Designing a nanobody against the quinol monooxygenase YgiN

The target is the quinol monooxygenase YgiN from Solirubrobacter, with the sequence: MAYDPPVPESVLAITRIHGLAGRRDELRALMQATERAVAQEAGCRTYRFAAMLDDPDEYVHVQEWADEAAWVAHQRSTAFRDYQQALFDLLARPSDMEVHRGATRSRPEPSGLPDPRALD

The binder is a 118-residue nanobody that starts as: QVQLVESGGGLVQPGGSLRLSCAASGFSFNPYDMNWYRQVPGQGLEWVTSIDDGGSTAYADSVKGRFTVSRDNPKSTVSLQMNSLKPEDTGVYYCMATETEEFEIYHWGQGTQVTVSS

Backbone model:
């Protein structure tokens, strides 16, 4: 045990999703069900959909996985296949995904929360 | 960089034929499943046909007997021969590659317009 291997690199995938206006409730229900199903998958750090402020049928999907293996396992899961199978009927056009590997993750101290003792 | 570029769309009369092509670059083509989807504005993406890495094909009922998908692995292309075209075949046709060996990442082309009208 003479070496300390590198920490596995996280995977961050960001997808723009273009929903059909007439199918909004169906698409949002599908997204919510998918978030619940995926939240329990090993290595899932973030799996969330958000609607854009200026267009309720445009969404960003943010997913972060502990490593490549976790992301690969998710993509082969029943939850993901069920989501994909239902999704295509609800889209105005194909989704756009970008994948980031090797990003360093950190959680800075929250700013703007003053220590009450420091403010006296 | 993975790229898929569709071509061969156009305006054609009912009963006519078109041949669409999808040129792939930036990845090892052979292990991918290749798919065609189509879309009418205001409707969802409709699966049309697929061809797996071994050449096995599947077709939507609406196009069986009229459309033929094929692939040329040395040229990294997939083609869709569309015969006996109908107005309901009008739409934007997208080529889509599915990487099934390591992950199910979808790569989409930009689409090519097919219009069937007199």
């Amino acid at each position: 045990m003479a070496y300390d291997p590198p920490v596995p690199e996280s995977v961050l995938a960001i997808t723009r999703i273009h929903g059909l206006a007439g199918r909004r409730d169906e698409l949002r229900a599908l997204m919510q069900a998918t978030e619940r199903a995926v939240a329990q998958e090993a290595g899932c750090r973030t799996y969330r959909f958000a609607a854009m402020l200026d267009d309720p049928d445009e969404y960003v999907h943010v997913q972060e996985w502990a490593d490549e293996a976790a992301w690969v396992a998710h993509q082969r899961s029943t939850a993901f296949r069920d989501y994909q199978q239902a999704l295509f009927d609800l889209l105005a056009r194909p989704s756009d995904m970008e994948v980031h590997r090797g990003a360093t993750r950190s959680r800075p101290e929250p700013s703007g929360l003053p220590d009450p003792r420091a403010l006296d | 960089q993975v790229q898929l570029v569709e071509s061969g769309g156009g305006l054609v009369q009912p009963g006519g034929s078109l041949r669409l092509s999808c040129a792939a670059s930036g990845f090892s083509f052979n292990p991918y499943d290749m798919n065609w989807y189509r879309q009418v504005p205001g409707q969802g993406l409709e699966w049309v046909t697929s061809i797996d890495d071994g050449g096995s094909t599947a077709y939507a009922d609406s196009v069986k007997g009229r459309f033929t998908v094929s692939r040329d692995n040395p040229k990294s292309t997939v083609s869709l021969q569309m015969n006996s075209l109908k107005p309901e075949d009008t739409g934007v046709y997208y080529c889509m590659a599915t990487e099934t060996e390591e992950f199910e990442i979808y790569h989409w082309g930009q689409g090519t317009q097919v219009t069937v009208s007199s």

Both chains are numbered sequentially, without an antibody numbering scheme. The site spans a helical stretch of the target and the loop after it. The nanobody's framework covers target Phe88 and the loop around Pro94, while its third complementarity-determining region (CDR3) meets Val72, Gln75, Arg76, Arg81 and Gln84. Nothing here is measured: all structures and effects on binding are computed. Each variant is built from the best design so far, called the baseline, and compared with it.

1. What does F103G do in CDR3? Predicted affinity decreases sharply. Binder Phe103 rests against target Val72 and Gln75, and with glycine the complex can no longer be modelled reliably. Losing the side chain and loosening the backbone may both contribute.

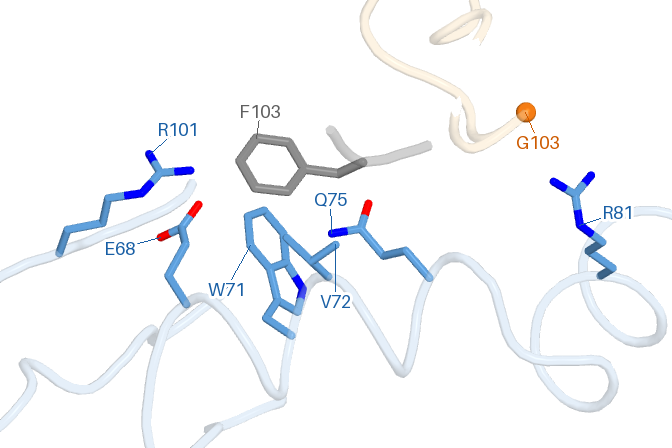
F103G is overlaid on the baseline pose, with the old side chain gray, the new residue orange and target residues, including Val72 and Gln75, blue. Here and below, any dashes link polar atoms that lie close in one sampled model; only those that persist from model to model count as bonds in the text.

2. Does reversing a CDR3 charge with E101R matter? Predicted affinity is about the same. Binder Glu101 only grazes target Arg76, whereas Arg101 forms a backbone hydrogen bond with it. Binder Glu102 loses its own bond to Arg76, and Glu104 gains packing and a backbone hydrogen bond with target Gln75. These exchanges bring no clear benefit, so the baseline stays.

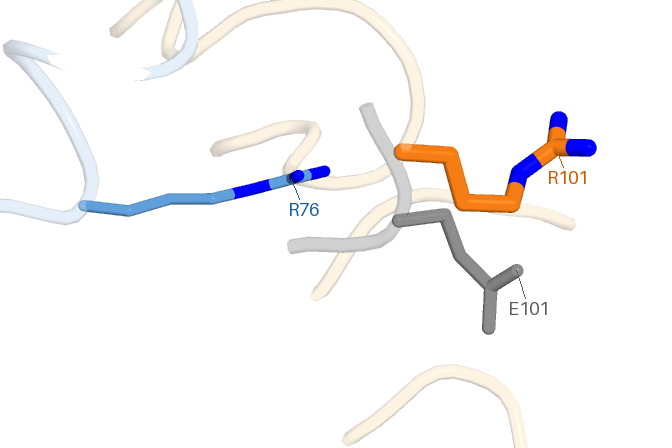
E101R is shown beside target Arg76.

3. How does F103D fare? The variant is predicted to bind far more weakly. A short, charged side chain replaces the ring that lay on target Val72 and Gln75, and no dependable binding arrangement emerges. Together with the glycine result, this suggests that binder position 103 needs some nonpolar bulk.

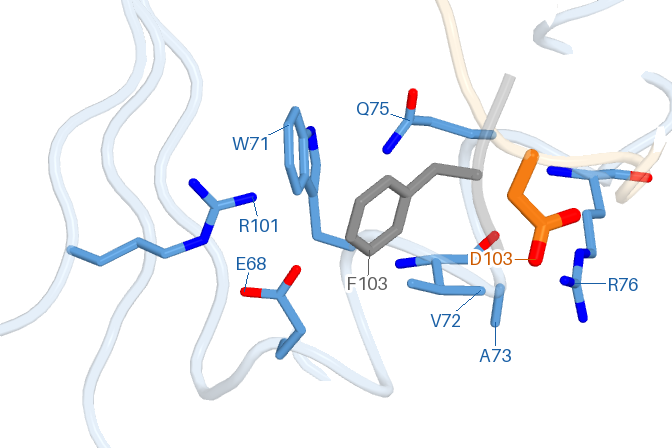
F103D is placed on the baseline pose near target Val72, Gln75 and Arg76.

4. What happens when E102M and F103L are combined? Predicted affinity increases, and this variant becomes the baseline. Binder Glu102 made a backbone hydrogen bond to target Arg76; Met102 instead lies against Trp71 and Val72, a nonpolar patch suited to its flexible, greasy side chain. Leu103 trades the old ring's packing for a backbone hydrogen bond to target Gln75. Binder Glu104 also gains a hydrogen bond to target Gln63, plus packing and a backbone bond with Gln75. The loop appears to reseat, and neither edit can take the credit alone.

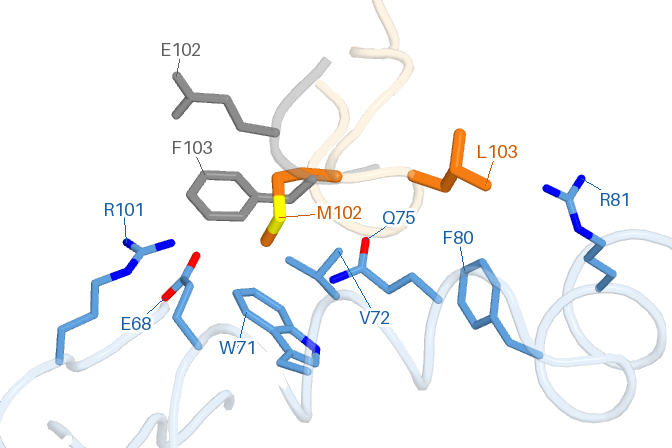
E102M and F103L appear near target Trp71, Val72 and Gln75, with the old binder overlaid on the new pose.

5. What follows from shortening the next CDR3 residue with E104S? The variant ranks level with the baseline and is set aside. Binder Glu104 hydrogen-bonds to target Gln63, Trp71 and, through the backbone, Gln75, while fitting against Gln75, Phe80 and Met97. Serine retains only Gln75 and Phe80 as partners. A backbone bond to Gln75 shifts from binder Leu103 to Ile105, and Tyr106 leaves target Phe88. The negative charge seems dispensable, perhaps because the loop adjusts around Gln75.

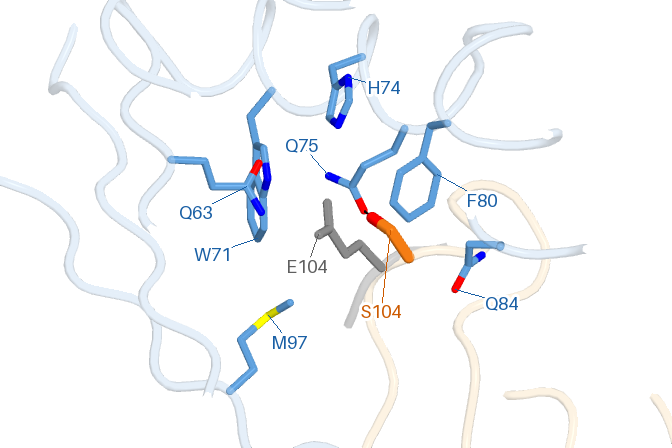
E104S is shown among target Gln63, Trp71, Gln75, Phe80 and Met97.

6. What is the effect of M102N? The edit is expected to hurt binding. Binder Met102 touches both Trp71 and Val72 on the target, but asparagine reaches only Trp71. A shorter, polar amide probably covers this nonpolar patch less well, and methionine stays.

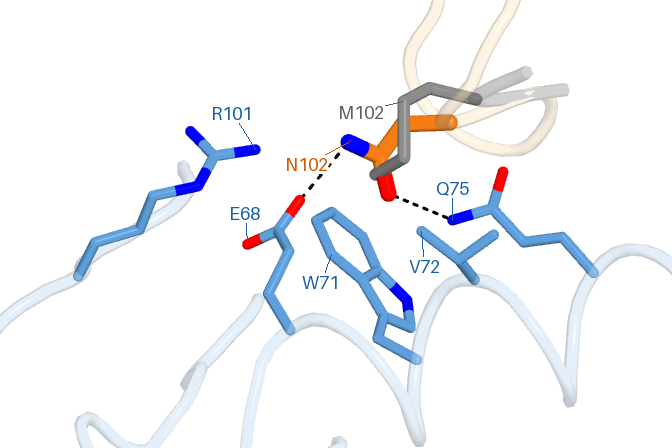
M102N is drawn next to target Trp71 and Val72.

7. Does the CDR3 edit I105L make a difference? Predicted affinity is essentially unchanged. Isoleucine and leucine both lean on target Trp71. They share size and hydrophobicity, and this contact seems indifferent to where the side chain branches. The baseline keeps Ile105.

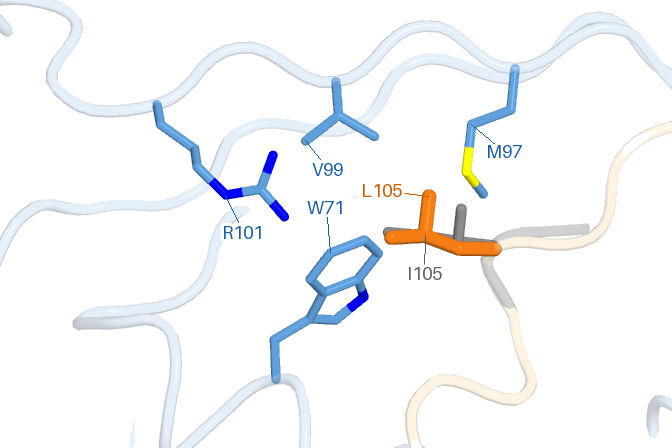
I105L appears with target Trp71, Met97 and Val99.

8. What if E101G removes a side chain altogether? The variant ranks about the same and is not kept. Glutamate and glycine alike make only glancing contact with target Val72 and Arg76. Since arginine was also neutral, the side chain at binder position 101 appears to contribute little.

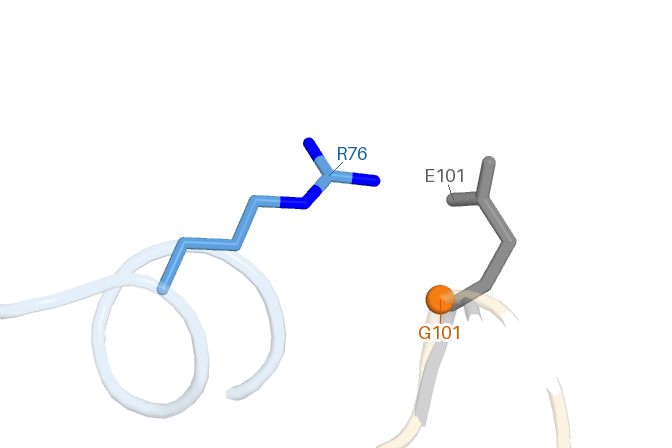
E101G is shown near target Arg76.

9. How do the CDR3 edits E104D and Y106R act together? Predicted affinity is much lower. In the baseline, binder Glu104 bonds to target Gln63, Trp71 and Gln75, and Tyr106 lies against Gln84 and Phe88. The variant cannot be placed on the target with confidence, so there are no new contacts to explain the loss. Either edit, or their combination, could be responsible.

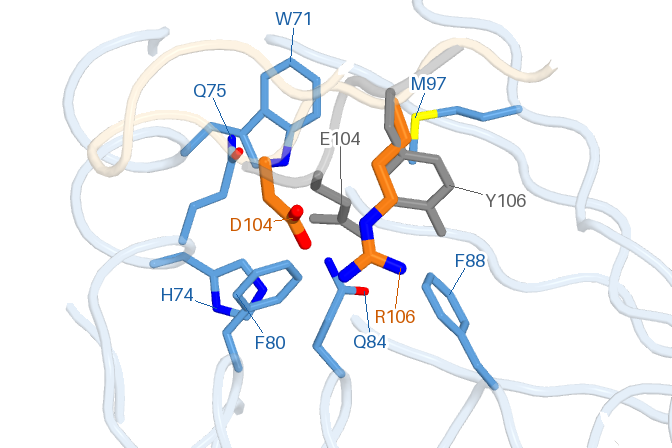
E104D and Y106R are overlaid on the baseline pose near target Trp71, Gln75, Gln84 and Phe88.

10. What comes of L103N? The variant ranks far worse. Binder Leu103 has a backbone hydrogen bond to target Gln75, whereas asparagine finds no lasting contact. Neighbouring Glu104 also loses its bonds to target Gln63 and Gln75 and its packing against Phe80. Asparagine is close to leucine in size, so its polarity may be what unsettles this part of the loop.

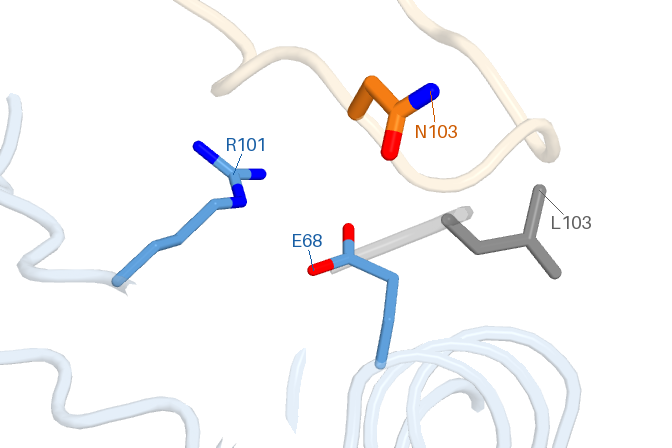
L103N is shown with target Glu68 and Arg101, with the old binder overlaid on the new pose.

11. What results from pairing L103F with I105M? The variant is predicted to bind more weakly. Binder Phe103 settles against target Phe80 and Arg81 in place of leucine's backbone bond to Gln75. Met105 keeps isoleucine's contact with target Trp71 and takes up a backbone bond to Gln75, while binder Tyr106 loses contact with Phe88. These exchanges do not clearly explain the decline, and neither edit is tested alone on this baseline.

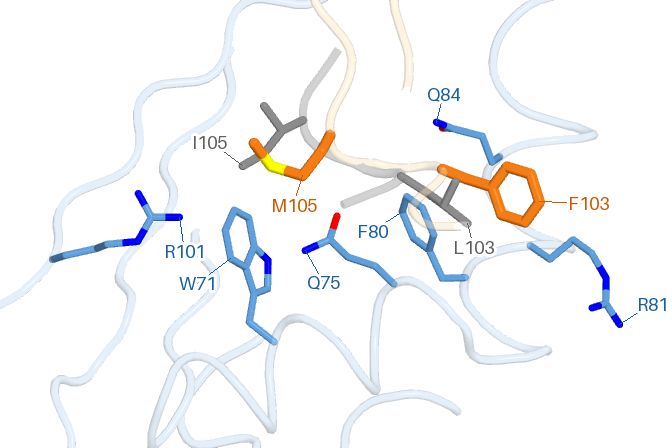
L103F and I105M appear among target Trp71, Gln75, Phe80 and Arg81.

12. How does E104D fare alongside Y106S? Predicted affinity holds about steady, and neither edit is adopted. Binder Asp104 preserves glutamate's hydrogen bonds and packing. Ser106 merely brushes target Gln84, where tyrosine lay against Gln84 and Phe88, so the ring seems unnecessary. Tolerance of aspartate here also casts suspicion on Y106R in variant 9.

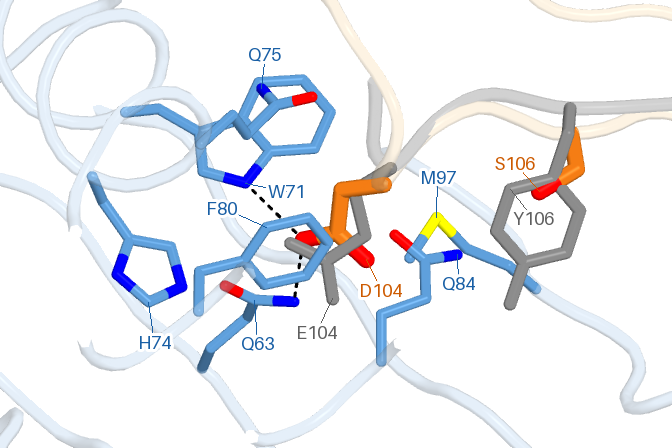
E104D and Y106S are drawn with target Gln63, Trp71, Gln75, Phe80 and Gln84.

13. What does T98R do near the start of CDR3? The ranking hardly moves. Binder Thr98 has no consistent partner on the target, while the longer arginine reaches Gln84 and hydrogen-bonds to it. The cost of ordering a flexible side chain and displacing water may offset that bond. Threonine stays.

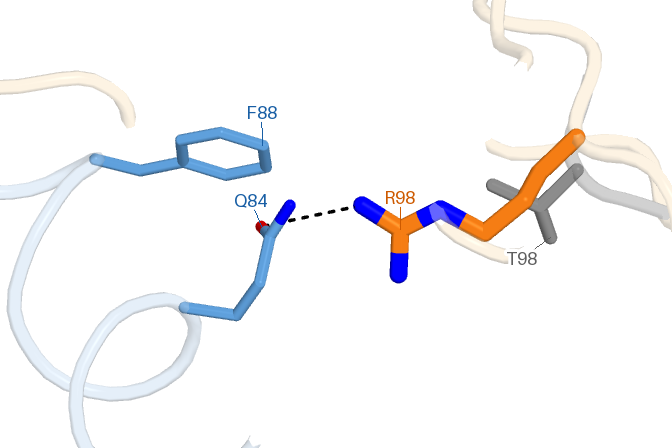
T98R is shown near target Gln84 and Phe88.

14. How does L103Q compare with the baseline? It is predicted to bind about as tightly, so leucine is retained. Binder Gln103 gives up the backbone bond to target Gln75, forms one to Gln84 and rests on Phe80. Glutamine has one more methylene than asparagine, which may let it offer packing surface while holding its amide farther out.

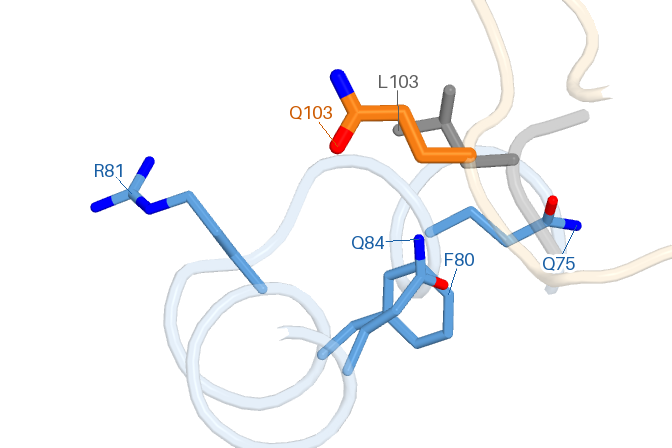
L103Q appears beside target Gln75, Phe80, Arg81 and Gln84.

15. What does L103D do at the same position? Predicted affinity decreases steeply. Where leucine supported a backbone bond to target Gln75, aspartate leaves no trustworthy model of the complex. This echoes F103D and L103N, suggesting that a polar group close to the backbone is poorly tolerated here.

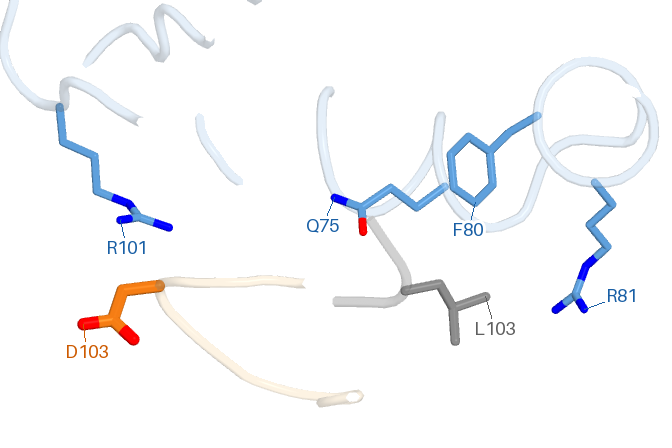
L103D is placed on the baseline pose near target Gln75, Phe80 and Arg81.

16. What is the effect of Y106Q? The variant is predicted to bind more tightly and becomes the baseline. Binder Tyr106 lay against target Gln84 and Phe88, whereas glutamine only skims them, so these contacts do not explain the gain. A slimmer, neutral side chain might let the loop settle more comfortably, although serine, paired with E104D, brought no such benefit.

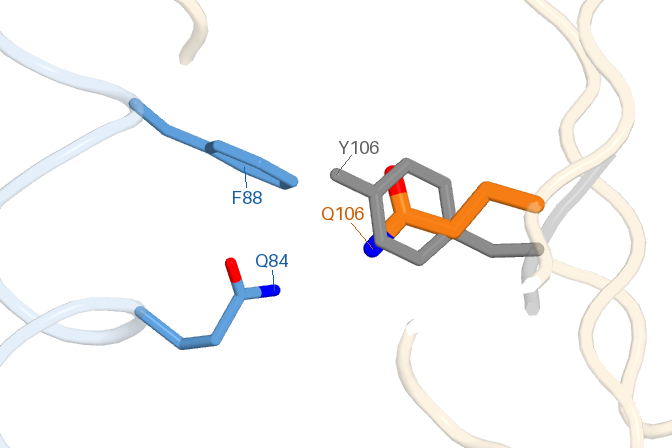
Y106Q is shown beside target Gln84 and Phe88.

17. How does L103R fare on this baseline? Predicted affinity is similar, and the edit is not carried forward. Binder Leu103 now touches target Phe80 as well as making its backbone bond to Gln75; arginine keeps only the Phe80 contact. Binder Gln106 gains a hydrogen bond to target Gln84, while Glu104 loses its packing against Gln75. Arginine's hydrocarbon stem plausibly stands in for leucine.

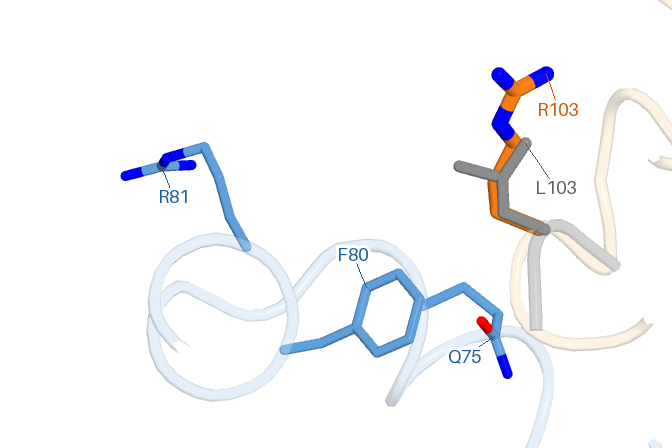
L103R is drawn with target Gln75, Phe80 and Arg81.

18. What happens with L103K and Q106R together? The variant ranks far worse. Binder Lys103 keeps the backbone bond to target Gln75 but loses Phe80, and Arg106 presses on Gln84 and Phe88, which glutamine only skimmed. Arg106 has now appeared in two strongly disfavored variants, making it a suspect, though it is never tested alone. Lysine's lost packing, or the added positive charge near target Arg81, could also matter.

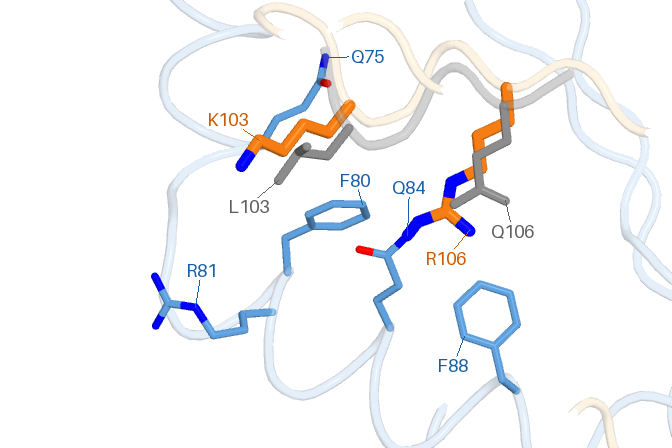
L103K and Q106R appear among target Gln75, Phe80, Arg81, Gln84 and Phe88.

The best design overall is variant 16, which carries E102M, F103L and Y106Q. It ranks far better than the starting nanobody, and its interface is predicted with confidence. Its sequence is: QVQLVESGGGLVQPGGSLRLSCAASGFSFNPYDMNWYRQVPGQGLEWVTSIDDGGSTAYADSVKGRFTVSRDNPKSTVSLQMNSLKPEDTGVYYCMATETEMLEIQHWGQGTQVTVSS

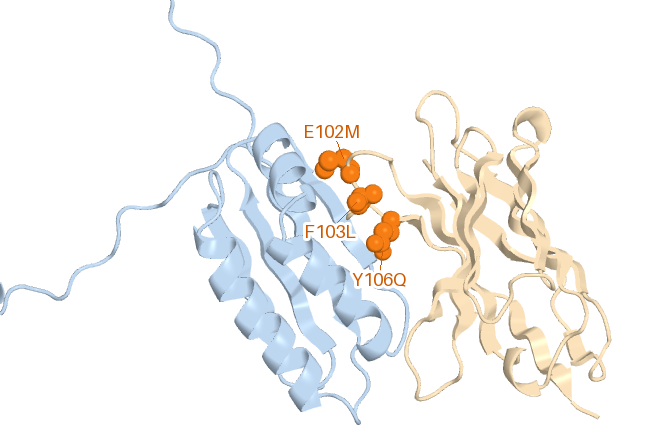
The whole final complex shows the target in pale blue and the binder in pale orange, with the side chains changed by E102M, F103L and Y106Q as orange spheres.

For this target, the predictions favor a binder that covers two neighbouring patches. The framework serves the first: binder Tyr37, Leu45, Tyr94 and Trp108 supply aromatic and aliphatic surface around target Phe88, Leu91 and Pro94. Binder Gln39 hydrogen-bonds to the target backbone at Leu91 and Ala92, and Leu45 pairs backbone to backbone with Phe88. These contacts appear in both the starting and final designs, but no edit tests them.

CDR3 serves the second patch, around target Trp71, Val72, Gln75 and Phe80. At binder position 102, the predictions favor a long nonpolar side chain such as methionine over asparagine. Position 103 is especially sensitive and appears to need enough hydrocarbon to support packing: leucine, glutamine and arginine rank alike, while glycine, aspartate and asparagine are expected to hurt badly. Glu104 is richly connected, yet serine is tolerated, as is aspartate alongside Ser106. Position 105 accepts isoleucine or leucine against target Trp71.

At binder position 106, the predictions favor neutral glutamine over tyrosine and argue for caution with arginine. The edits tried at positions 98 and 101 make little difference, even though Glu101 forms a salt bridge with target Arg76 in the final model. An added contact does not by itself raise predicted affinity here, so the priority is to keep the middle of CDR3 seated and avoid short polar side chains at positions 102 and 103.